Scientist: The target is a DUF2622 domain-containing protein from Enterobacteriaceae.

Target sequence: MTQFIARVEMYGANSEDYENLHECLQSVGYTRTITSDDGRRLKLPDATYFLNSSSIDQPETVATQVQQIAQSIRNSAVFVCRFDSWYGYLHDA

Starting nanobody, numbered sequentially rather than by an antibody scheme: QLQLVESGGGLVQAGGSMRLSCAASRNVFDILMGWHRQAPGKQRELVAKIIVKLKSYADSVKGRFTISRDNTKNTVYLQMNSLKVEDTAVYYCAAAFNPDDWDYWGQGTQVTVSS

Backbone model:
């Protein structure tokens, strides 16, 4: 399993556009939450998405998928990291 | 590998309707799929595209053409209504795995609109 964080900014977008983004990304396996080692489900910052994949192992693949979805809604910037560890100050989801 | 096979083209009168089909060799729900067309002597142009539930259209076909997908049949459709002579072209189904590249193409199907 390989873990990714994607951050998306859509330029000129309204709340409906971001709702569409979330729904589309959720339908292909992305979540707006991340689970800590102690089992707490935590809310990621705005327009930040988590993917845990058994088949995707390259950030380019994630970035391409996320960008294709986001760009279909609005002109967008997308940044993706593959990670082994993380730390954050996040609220319960 | 993705294989795409178009069908449904032919001769139609101006003002008529036609549905094109693109059969894919795998599920394409999460793949950017598009219909392009190329008229004689013209550059190939994107007509419509679909990914997940999101659809978009070239201005020249908005309100007349509808792209859709049946995930149980791995098939993408282009419903073309109110056809005009200028819609005459070879229509291609394509898939993009990279944002700037349409990586896979079908063989094309001819649509001829007569006045």
């Amino acid at each position: 399993m390989t873990q990714f964080i994607a951050r998306v900014e859509m330029y000129g977008a309204n709340s409906e556009d971001y709702e569409n983004l979330h729904e589309c990304l959720q339908s292909v396996g992305y979540t707006r939450t991340i689970t800590s080692d102690d089992g707490r489900r935590l809310k990621l910052p705005d327009a930040t998405y988590f993917l845990n994949s058994s088949s995707i192992d390259q950030p380019e693949t994630v970035a391409t998928q996320v960008q294709q979805i986001a760009q279909s809604i609005r002109n967008s910037a997308v940044f993706v990291c593959r990670f082994d560890s993380w730390y954050g100050y996040l609220h319960d989801a | 590998q993705l294989q795409l096979v178009e069908s449904g083209g032919g001769l139609v009168q101006a003002g008529g309707s036609m549905r094109l089909s693109c059969a894919a060799s795998r599920n394409v729900f999460d793949i950017l799929m598009g219909w392009h067309r190329q008229a004689p002597g013209k550059q190939r142009e994107l007509v419509a595209k679909i990914i997940v539930k999101l659809k978009s259209y070239a201005d020249s076909v908005k309100g007349r053409f509808t792209i859709s997908r049946d995930n149980t049949k791995n098939t993408v459709y282009l419903q073309m209504n109110s056809l005009k002579v200028e819609d005459t072209a070879v229509y291609y189904c394509a898939a993009a795995f990279n944002p700037d590249d349409w990586d896979y193409w079908g063989q094309g199907t001819q649509v001829t609109v007569s006045s």

Colleague: All structures and binding effects here are computed predictions, not experimental measurements.

Scientist: Does changing leucine 32 to glutamate, in CDR1, make this nanobody a better binder?

Colleague: No, it is predicted to be a worse one. Leu32 rests against the target's Gln68, and with glutamate there is no reliable model of the complex. A negative charge may be costly to tuck into this spot. The starting sequence remains the working design.

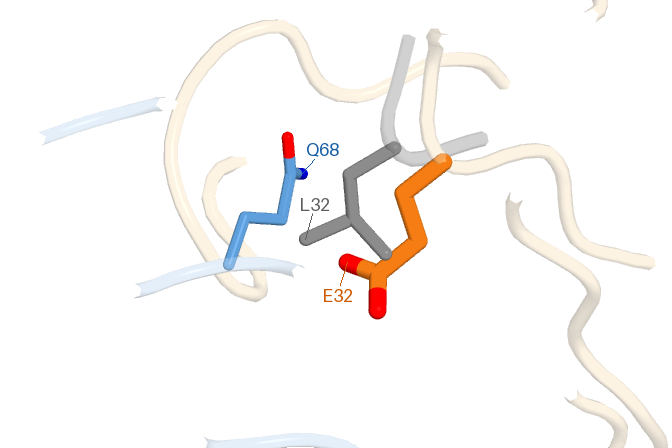
Leucine 32 to glutamate beside target Gln68, with the old side chain in gray, the new one in orange and target residues in blue. The close-ups each come from a single predicted structure, whose polar contacts are dashed; the text counts only contacts that most of the models share.

Scientist: Weaker or stronger: the binder with leucine 32 to asparagine and, in CDR3, asparagine 98 to threonine?

Colleague: Neither, by prediction, so neither substitution is kept. Asn32 only grazes the target's Gln68 and Ser72, while Thr98 brushes target Thr64 and Gln68 as asparagine does. Meanwhile, the binder's Phe97 gains a backbone hydrogen bond to Gln68 and its Pro99 settles against the same residue, which may offset the lost leucine packing.

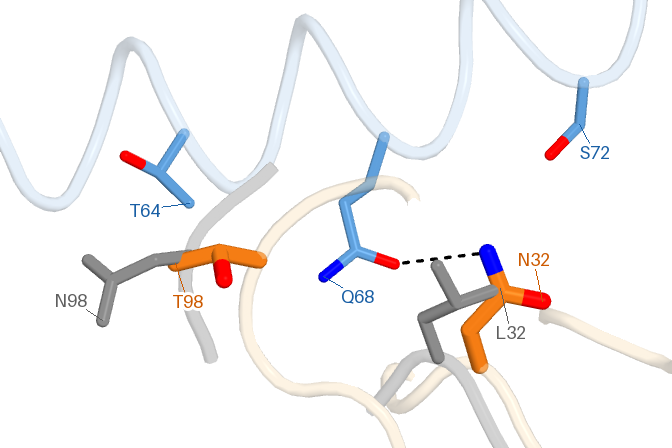
Leucine 32 to asparagine and asparagine 98 to threonine, with target Thr64, Gln68 and Ser72.

Scientist: What's the binding outcome of leucine 54 to glycine, in CDR2?

Colleague: A large predicted reduction. Leu54 nestles against Cys24, Ile69, Ser72 and Ile73, a mostly nonpolar patch on the target's helices. Glycine has no side chain to cover that patch, which probably explains why the variant has no convincing placement on the target.

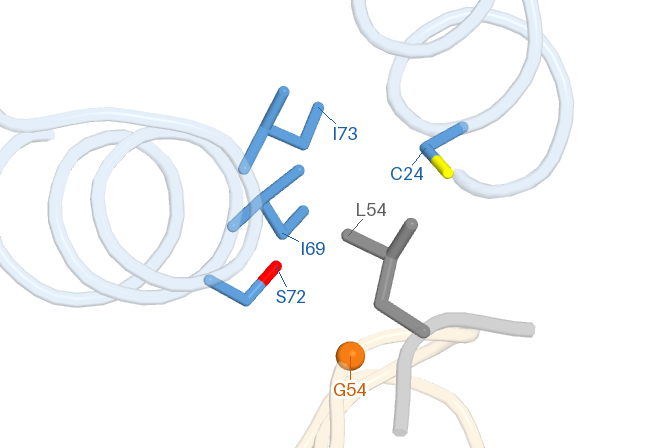
Leucine 54 to glycine, with target Cys24, Ile69, Ser72 and Ile73.

Scientist: Is it bad news for binding to combine phenylalanine 29 to isoleucine, aspartate 30 to phenylalanine, lysine 53 to arginine and proline 99 to leucine?

Colleague: Yes, predicted binding suffers badly. In the working design, Phe29 lies against target Ser27 and Val28, Asp30 skims target Val28 and Gln65, and Pro99 meets target Thr64. Binder Lys53 forms a hydrogen bond to the target's Asn20, a salt bridge to its Glu23 and a packing contact with its Cys24. The variant has no dependable bound arrangement, and no single substitution can be blamed.

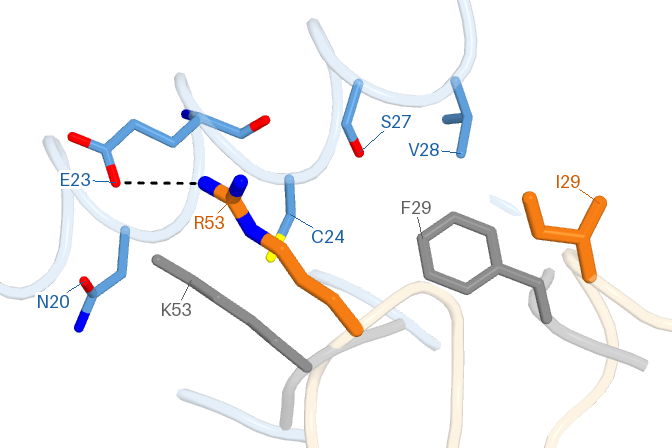
Lysine 53 to arginine and phenylalanine 29 to isoleucine, with target Asn20, Glu23, Cys24, Ser27 and Val28.

Scientist: Where does the aspartate 30 to serine variant stand relative to the working design?

Colleague: About level in predicted binding. Either side chain makes only glancing contact with the target's Val28 and Gln65, so there seems little to gain or lose in this setting. Asp30 stays.

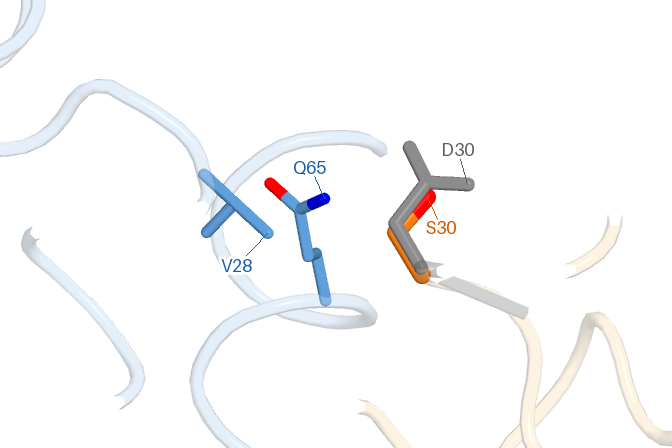
Aspartate 30 to serine, with target Val28 and Gln65.

Scientist: Do serine 56 to asparagine and proline 99 to valine make a better binder?

Colleague: Yes, a far better one in the predictions, and this becomes the working design. In CDR3, Val99 keeps proline's contact with target Thr64 and also reaches target Gln67. In CDR2, Asn56 lightly touches target Ser72, where serine has no lasting contact. Valine's branched side chain and freer backbone may fit the helix better, but the two substitutions arrive together, so the credit cannot be divided.

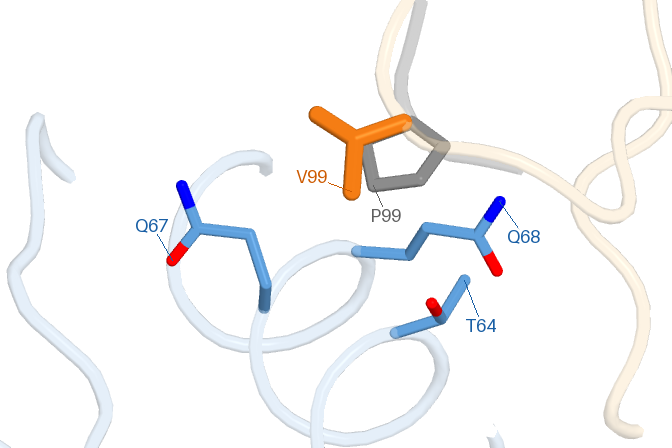
Proline 99 to valine, with target Thr64, Gln67 and Gln68.

Scientist: Weaker or stronger with phenylalanine 29 to methionine and isoleucine 51 to leucine?

Colleague: Much weaker, as modelled. Phe29 covers target Ser27 and Val28, and Ile51 in CDR2 presses on target Gln68 and Ile69. Both replacements are still hydrophobic, yet the variant cannot be placed with confidence. That suggests shape matters at one or both positions.

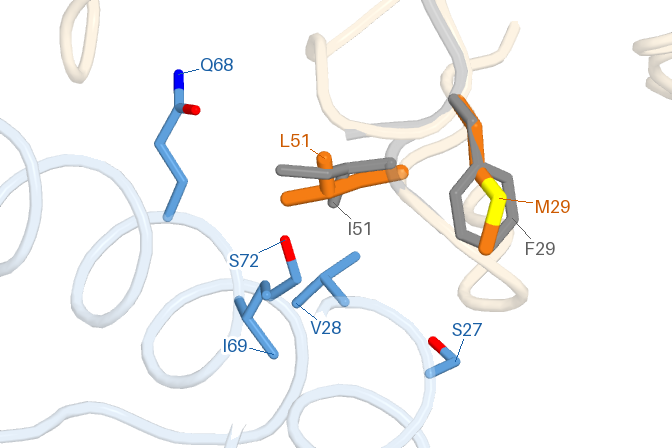
Isoleucine 51 to leucine and phenylalanine 29 to methionine, with target Ser27, Val28, Gln68, Ile69 and Ser72.

Scientist: What comes of phenylalanine 29 to isoleucine, aspartate 30 to arginine, lysine 53 to leucine and valine 99 to leucine?

Colleague: A large drop in predicted binding, with no trustworthy complex. The variant gives up the ring at 29 and the lysine charge that pairs with target Glu23. It also replaces Asp30, which in this working design hydrogen bonds to target Gln65, and lengthens the side chain facing target Thr64 and Gln67. Any of these could contribute.

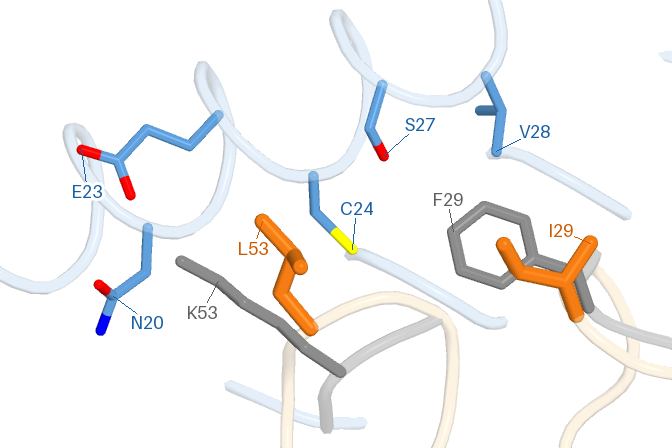
Lysine 53 to leucine and phenylalanine 29 to isoleucine, with target Asn20, Glu23, Cys24, Ser27 and Val28.

Scientist: Frankly, is phenylalanine 29 to aspartate bad news for binding?

Colleague: Yes, computed binding falls steeply. The ring lies on target Ser27 and Val28, whereas Asp29 makes no consistent contact. A short, charged side chain is probably a poor partner for valine's nonpolar surface.

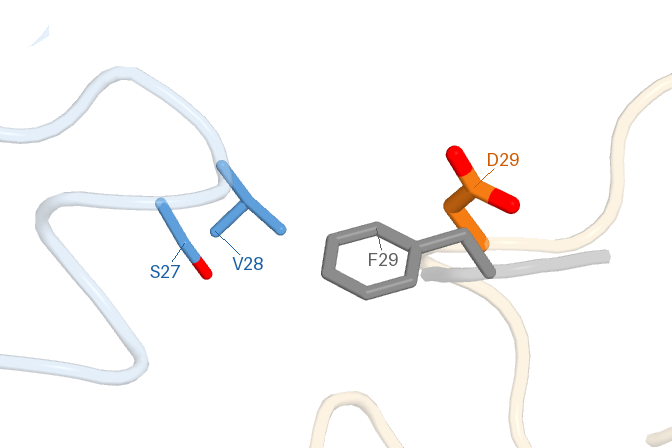
Phenylalanine 29 to aspartate, with target Ser27 and Val28.

Scientist: Where does a variant stand with aspartate 30 to threonine, valine 52 to serine, lysine 53 to glutamine and leucine 54 to histidine?

Colleague: Far behind the working design, by prediction. Binder Val52 and Leu54 share the nonpolar patch around target Cys24 and Ile69, while Lys53 pairs with target Glu23 and Asp30 bonds to target Gln65. The variant has no well-defined binding position. Losing CDR2's hydrophobic cover and its salt bridge is a plausible cause, though the effects cannot be separated.

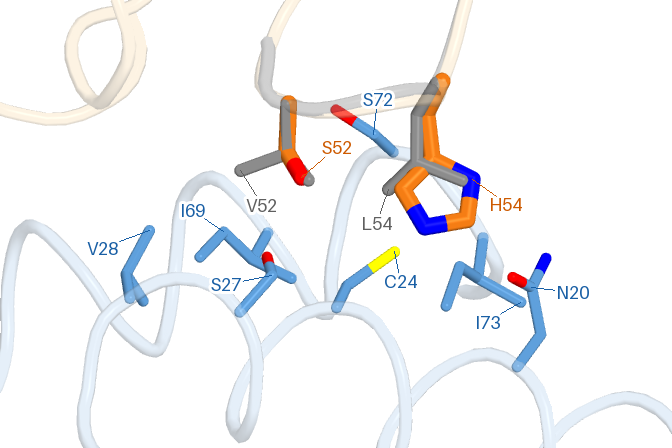
Leucine 54 to histidine and valine 52 to serine, laid onto the earlier design's pose, with target Asn20, Cys24, Ser27, Val28, Ile69, Ser72 and Ile73.

Scientist: Does phenylalanine 29 to tyrosine make this a better binder?

Colleague: Yes, it is predicted to, and Tyr29 joins the working design. It preserves the ring's packing against target Ser27 and Val28 and adds a hydrogen bond to Ser27. An aromatic side chain with a hydroxyl seems to suit this partly polar surface, even though binder Val52 loses its contact with target Ile69.

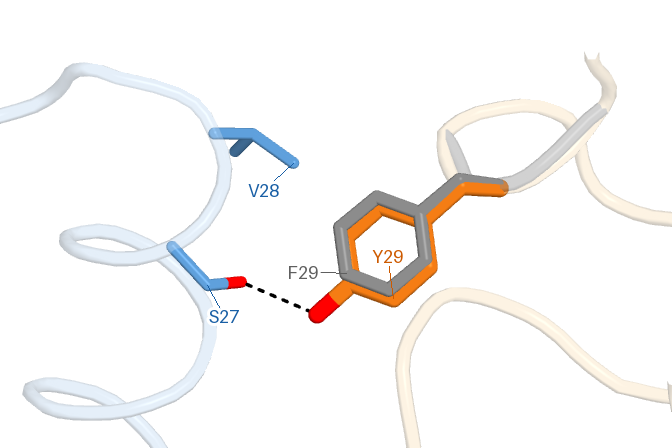
Phenylalanine 29 to tyrosine, with target Ser27 and Val28.

Scientist: Weaker or stronger with alanine 96 to serine, asparagine 98 to threonine, aspartate 100 to asparagine and aspartate 101 to glutamate, all in CDR3?

Colleague: Stronger, as computed, and all four are carried forward. Ala96 hydrogen bonds to target Gln68 through its backbone, and Ser96, which brings a hydroxyl, also bonds to Gln68. Position 98 still only brushes target Thr64 and Gln68, and positions 100 and 101 have no stable contact before or after. Serine may suit the glutamine better, but no variant isolates it.

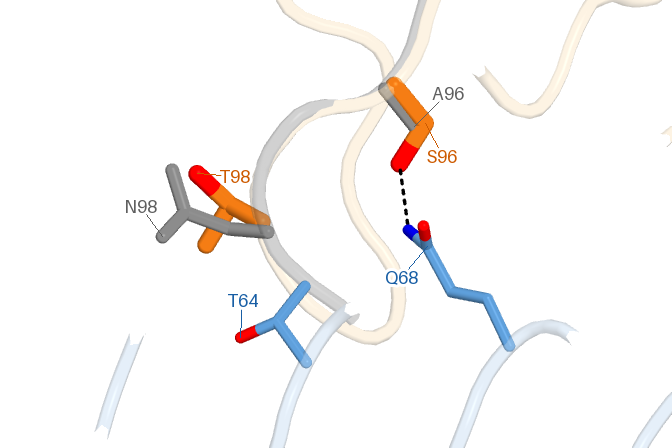
Alanine 96 to serine and asparagine 98 to threonine, with target Thr64 and Gln68.

Scientist: What's the binding outcome of leucine 54 to isoleucine?

Colleague: A predicted reduction. Ile54 meets the same target residues, Cys24, Ile69, Ser72 and Ile73, but the binder's neighbouring Lys53 loses its hydrogen bond to target Asn20. Branching closer to the backbone may nudge the loop out of its preferred fit.

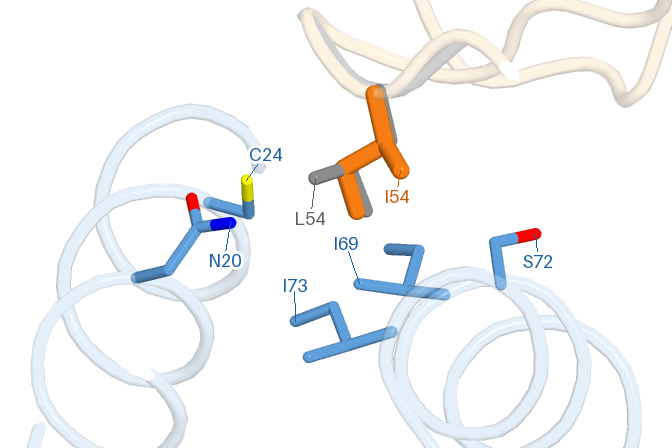
Leucine 54 to isoleucine, with target Asn20, Cys24, Ile69, Ser72 and Ile73.

Scientist: Are tyrosine 29 to lysine and valine 99 to tryptophan bad news together?

Colleague: Yes, binding is expected to suffer greatly, and no credible complex emerges. Lysine lacks the ring and hydroxyl that tyrosine offers target Ser27 and Val28, while tryptophan may be too bulky for valine's place against target Thr64 and Gln67. Either or both could be responsible.

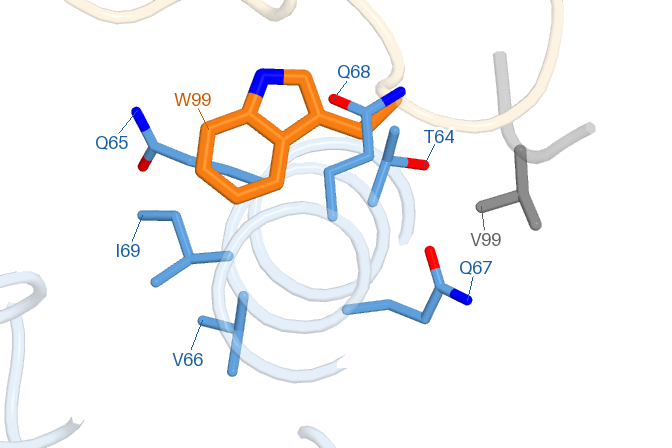
Valine 99 to tryptophan, laid onto the earlier design's pose, with target residues Thr64 through Ile69.

Scientist: Where does isoleucine 51 to serine stand against the working design?

Colleague: Far behind in predicted binding. Ile51 leans on the target's Gln68 and Ile69, and with serine the binder's placement becomes uncertain. A small polar side chain probably leaves a gap over that isoleucine.

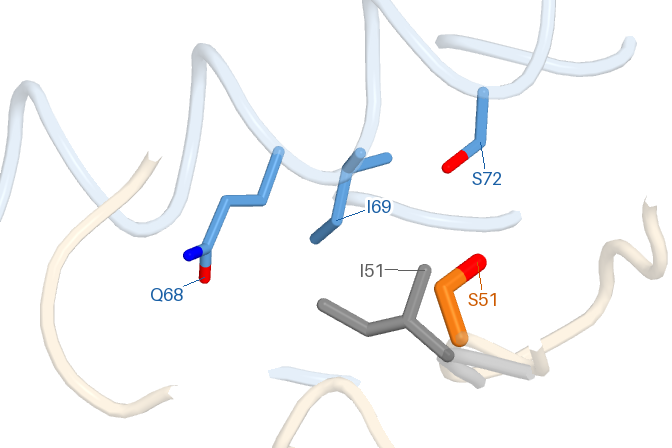
Isoleucine 51 to serine, laid onto the earlier design's pose, with target Gln68, Ile69 and Ser72.

Scientist: Does threonine 98 to arginine improve the binder?

Colleague: No, it is predicted to be much the same, so Thr98 stays. Both residues only skim target Thr64 and Gln68. The position seems peripheral enough to accept a long, charged side chain without benefiting from it.

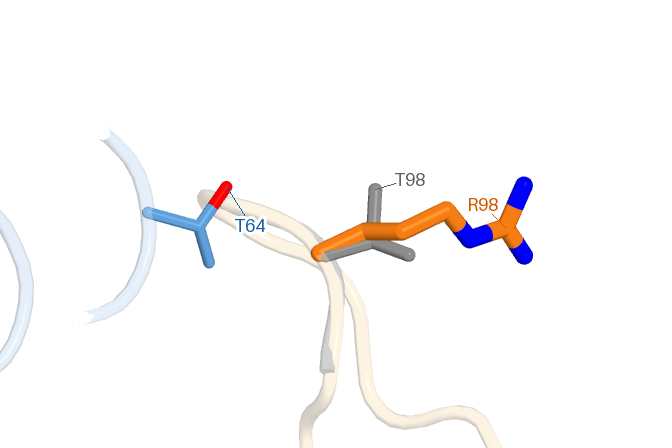
Threonine 98 to arginine, with target Thr64.

Scientist: Weaker or stronger with leucine 54 to arginine?

Colleague: Weaker, as modelled. Arg54 still lies against target Cys24, Ser72 and Ile73, and adds hydrogen bonds to Ser72, including its backbone. However, it gives up target Ile69, and binder Lys53 loses its hold on target Asn20, Glu23 and Cys24. The new bonds apparently do not repay those losses.

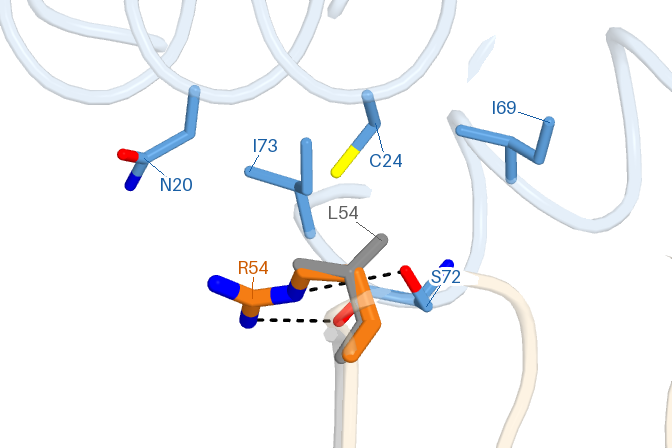
Leucine 54 to arginine, with target Asn20, Cys24, Ile69, Ser72 and Ile73.

Scientist: What's the outcome of lysine 53 to proline, serine 96 to alanine, phenylalanine 97 to leucine and valine 99 to proline?

Colleague: A large reduction in predicted binding, with no reliable bound structure. Proline at 53 cannot form lysine's salt bridge to target Glu23 and may distort CDR2. Positions 96 and 99, facing target Gln68, Thr64 and Gln67, revert to their starting residues, while Phe97 has only slight contact with target Thr64 and Gln68 to lose. Their individual shares are unknown.

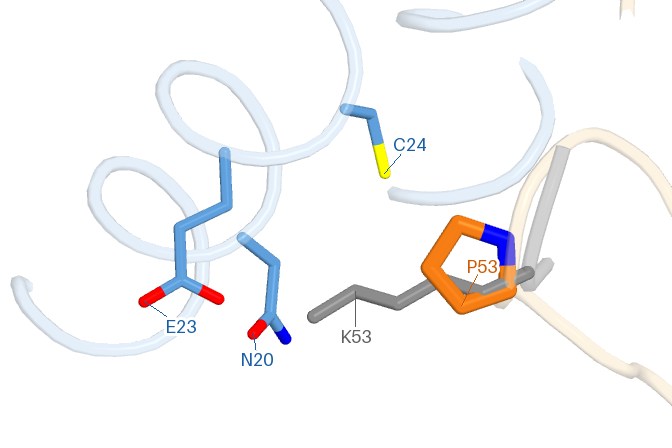
Lysine 53 to proline, with target Asn20, Glu23 and Cys24.

Scientist: Which design is best overall?

Colleague: The working design carrying Tyr29, Asn56, Ser96, Thr98, Val99, Asn100 and Glu101. It is predicted to bind far better than the start, and its interface is modelled with confidence.

Its sequence is: QLQLVESGGGLVQAGGSMRLSCAASRNVYDILMGWHRQAPGKQRELVAKIIVKLKNYADSVKGRFTISRDNTKNTVYLQMNSLKVEDTAVYYCAASFTVNEWDYWGQGTQVTVSS

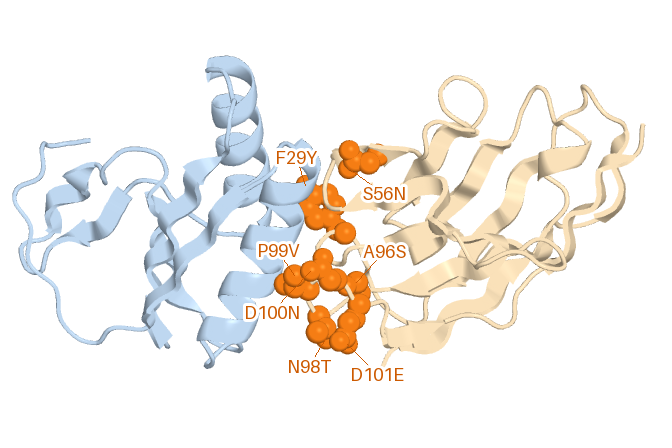
The whole final complex, with the target in pale blue, the binder in pale orange and side chains that differ from the start as orange spheres.

Scientist: So what does this target want from a binder?

Colleague: The predictions favor close hydrophobic cover of its helices by CDR2: binder Ile51 against target Gln68 and Ile69, Val52 against target Cys24, and Leu54 across target Cys24, Ile69, Ser72 and Ile73. Leucine fares better than every replacement tried at 54, even isoleucine. Beside it, Lys53 supplies a positive charge for target Glu23 and a hydrogen bond for target Asn20, though it is never substituted alone.

In CDR1, they favor an aromatic residue at 29, preferably tyrosine, over target Ser27 and Val28, and an uncharged residue at 32 against target Gln68. As parts of combined substitutions, they also favor Val99 against target Thr64 and Gln67, Ser96 bonding to target Gln68, and Asn56, which in the final model bonds to the backbone of target Ser72. Binder position 98 tolerates variety, and 30 accepts serine in the starting design.

The predictions argue against a negative charge at binder position 29 or 32, shrinking the side chain at 51 or 54, and new contacts that cost Lys53 its partners.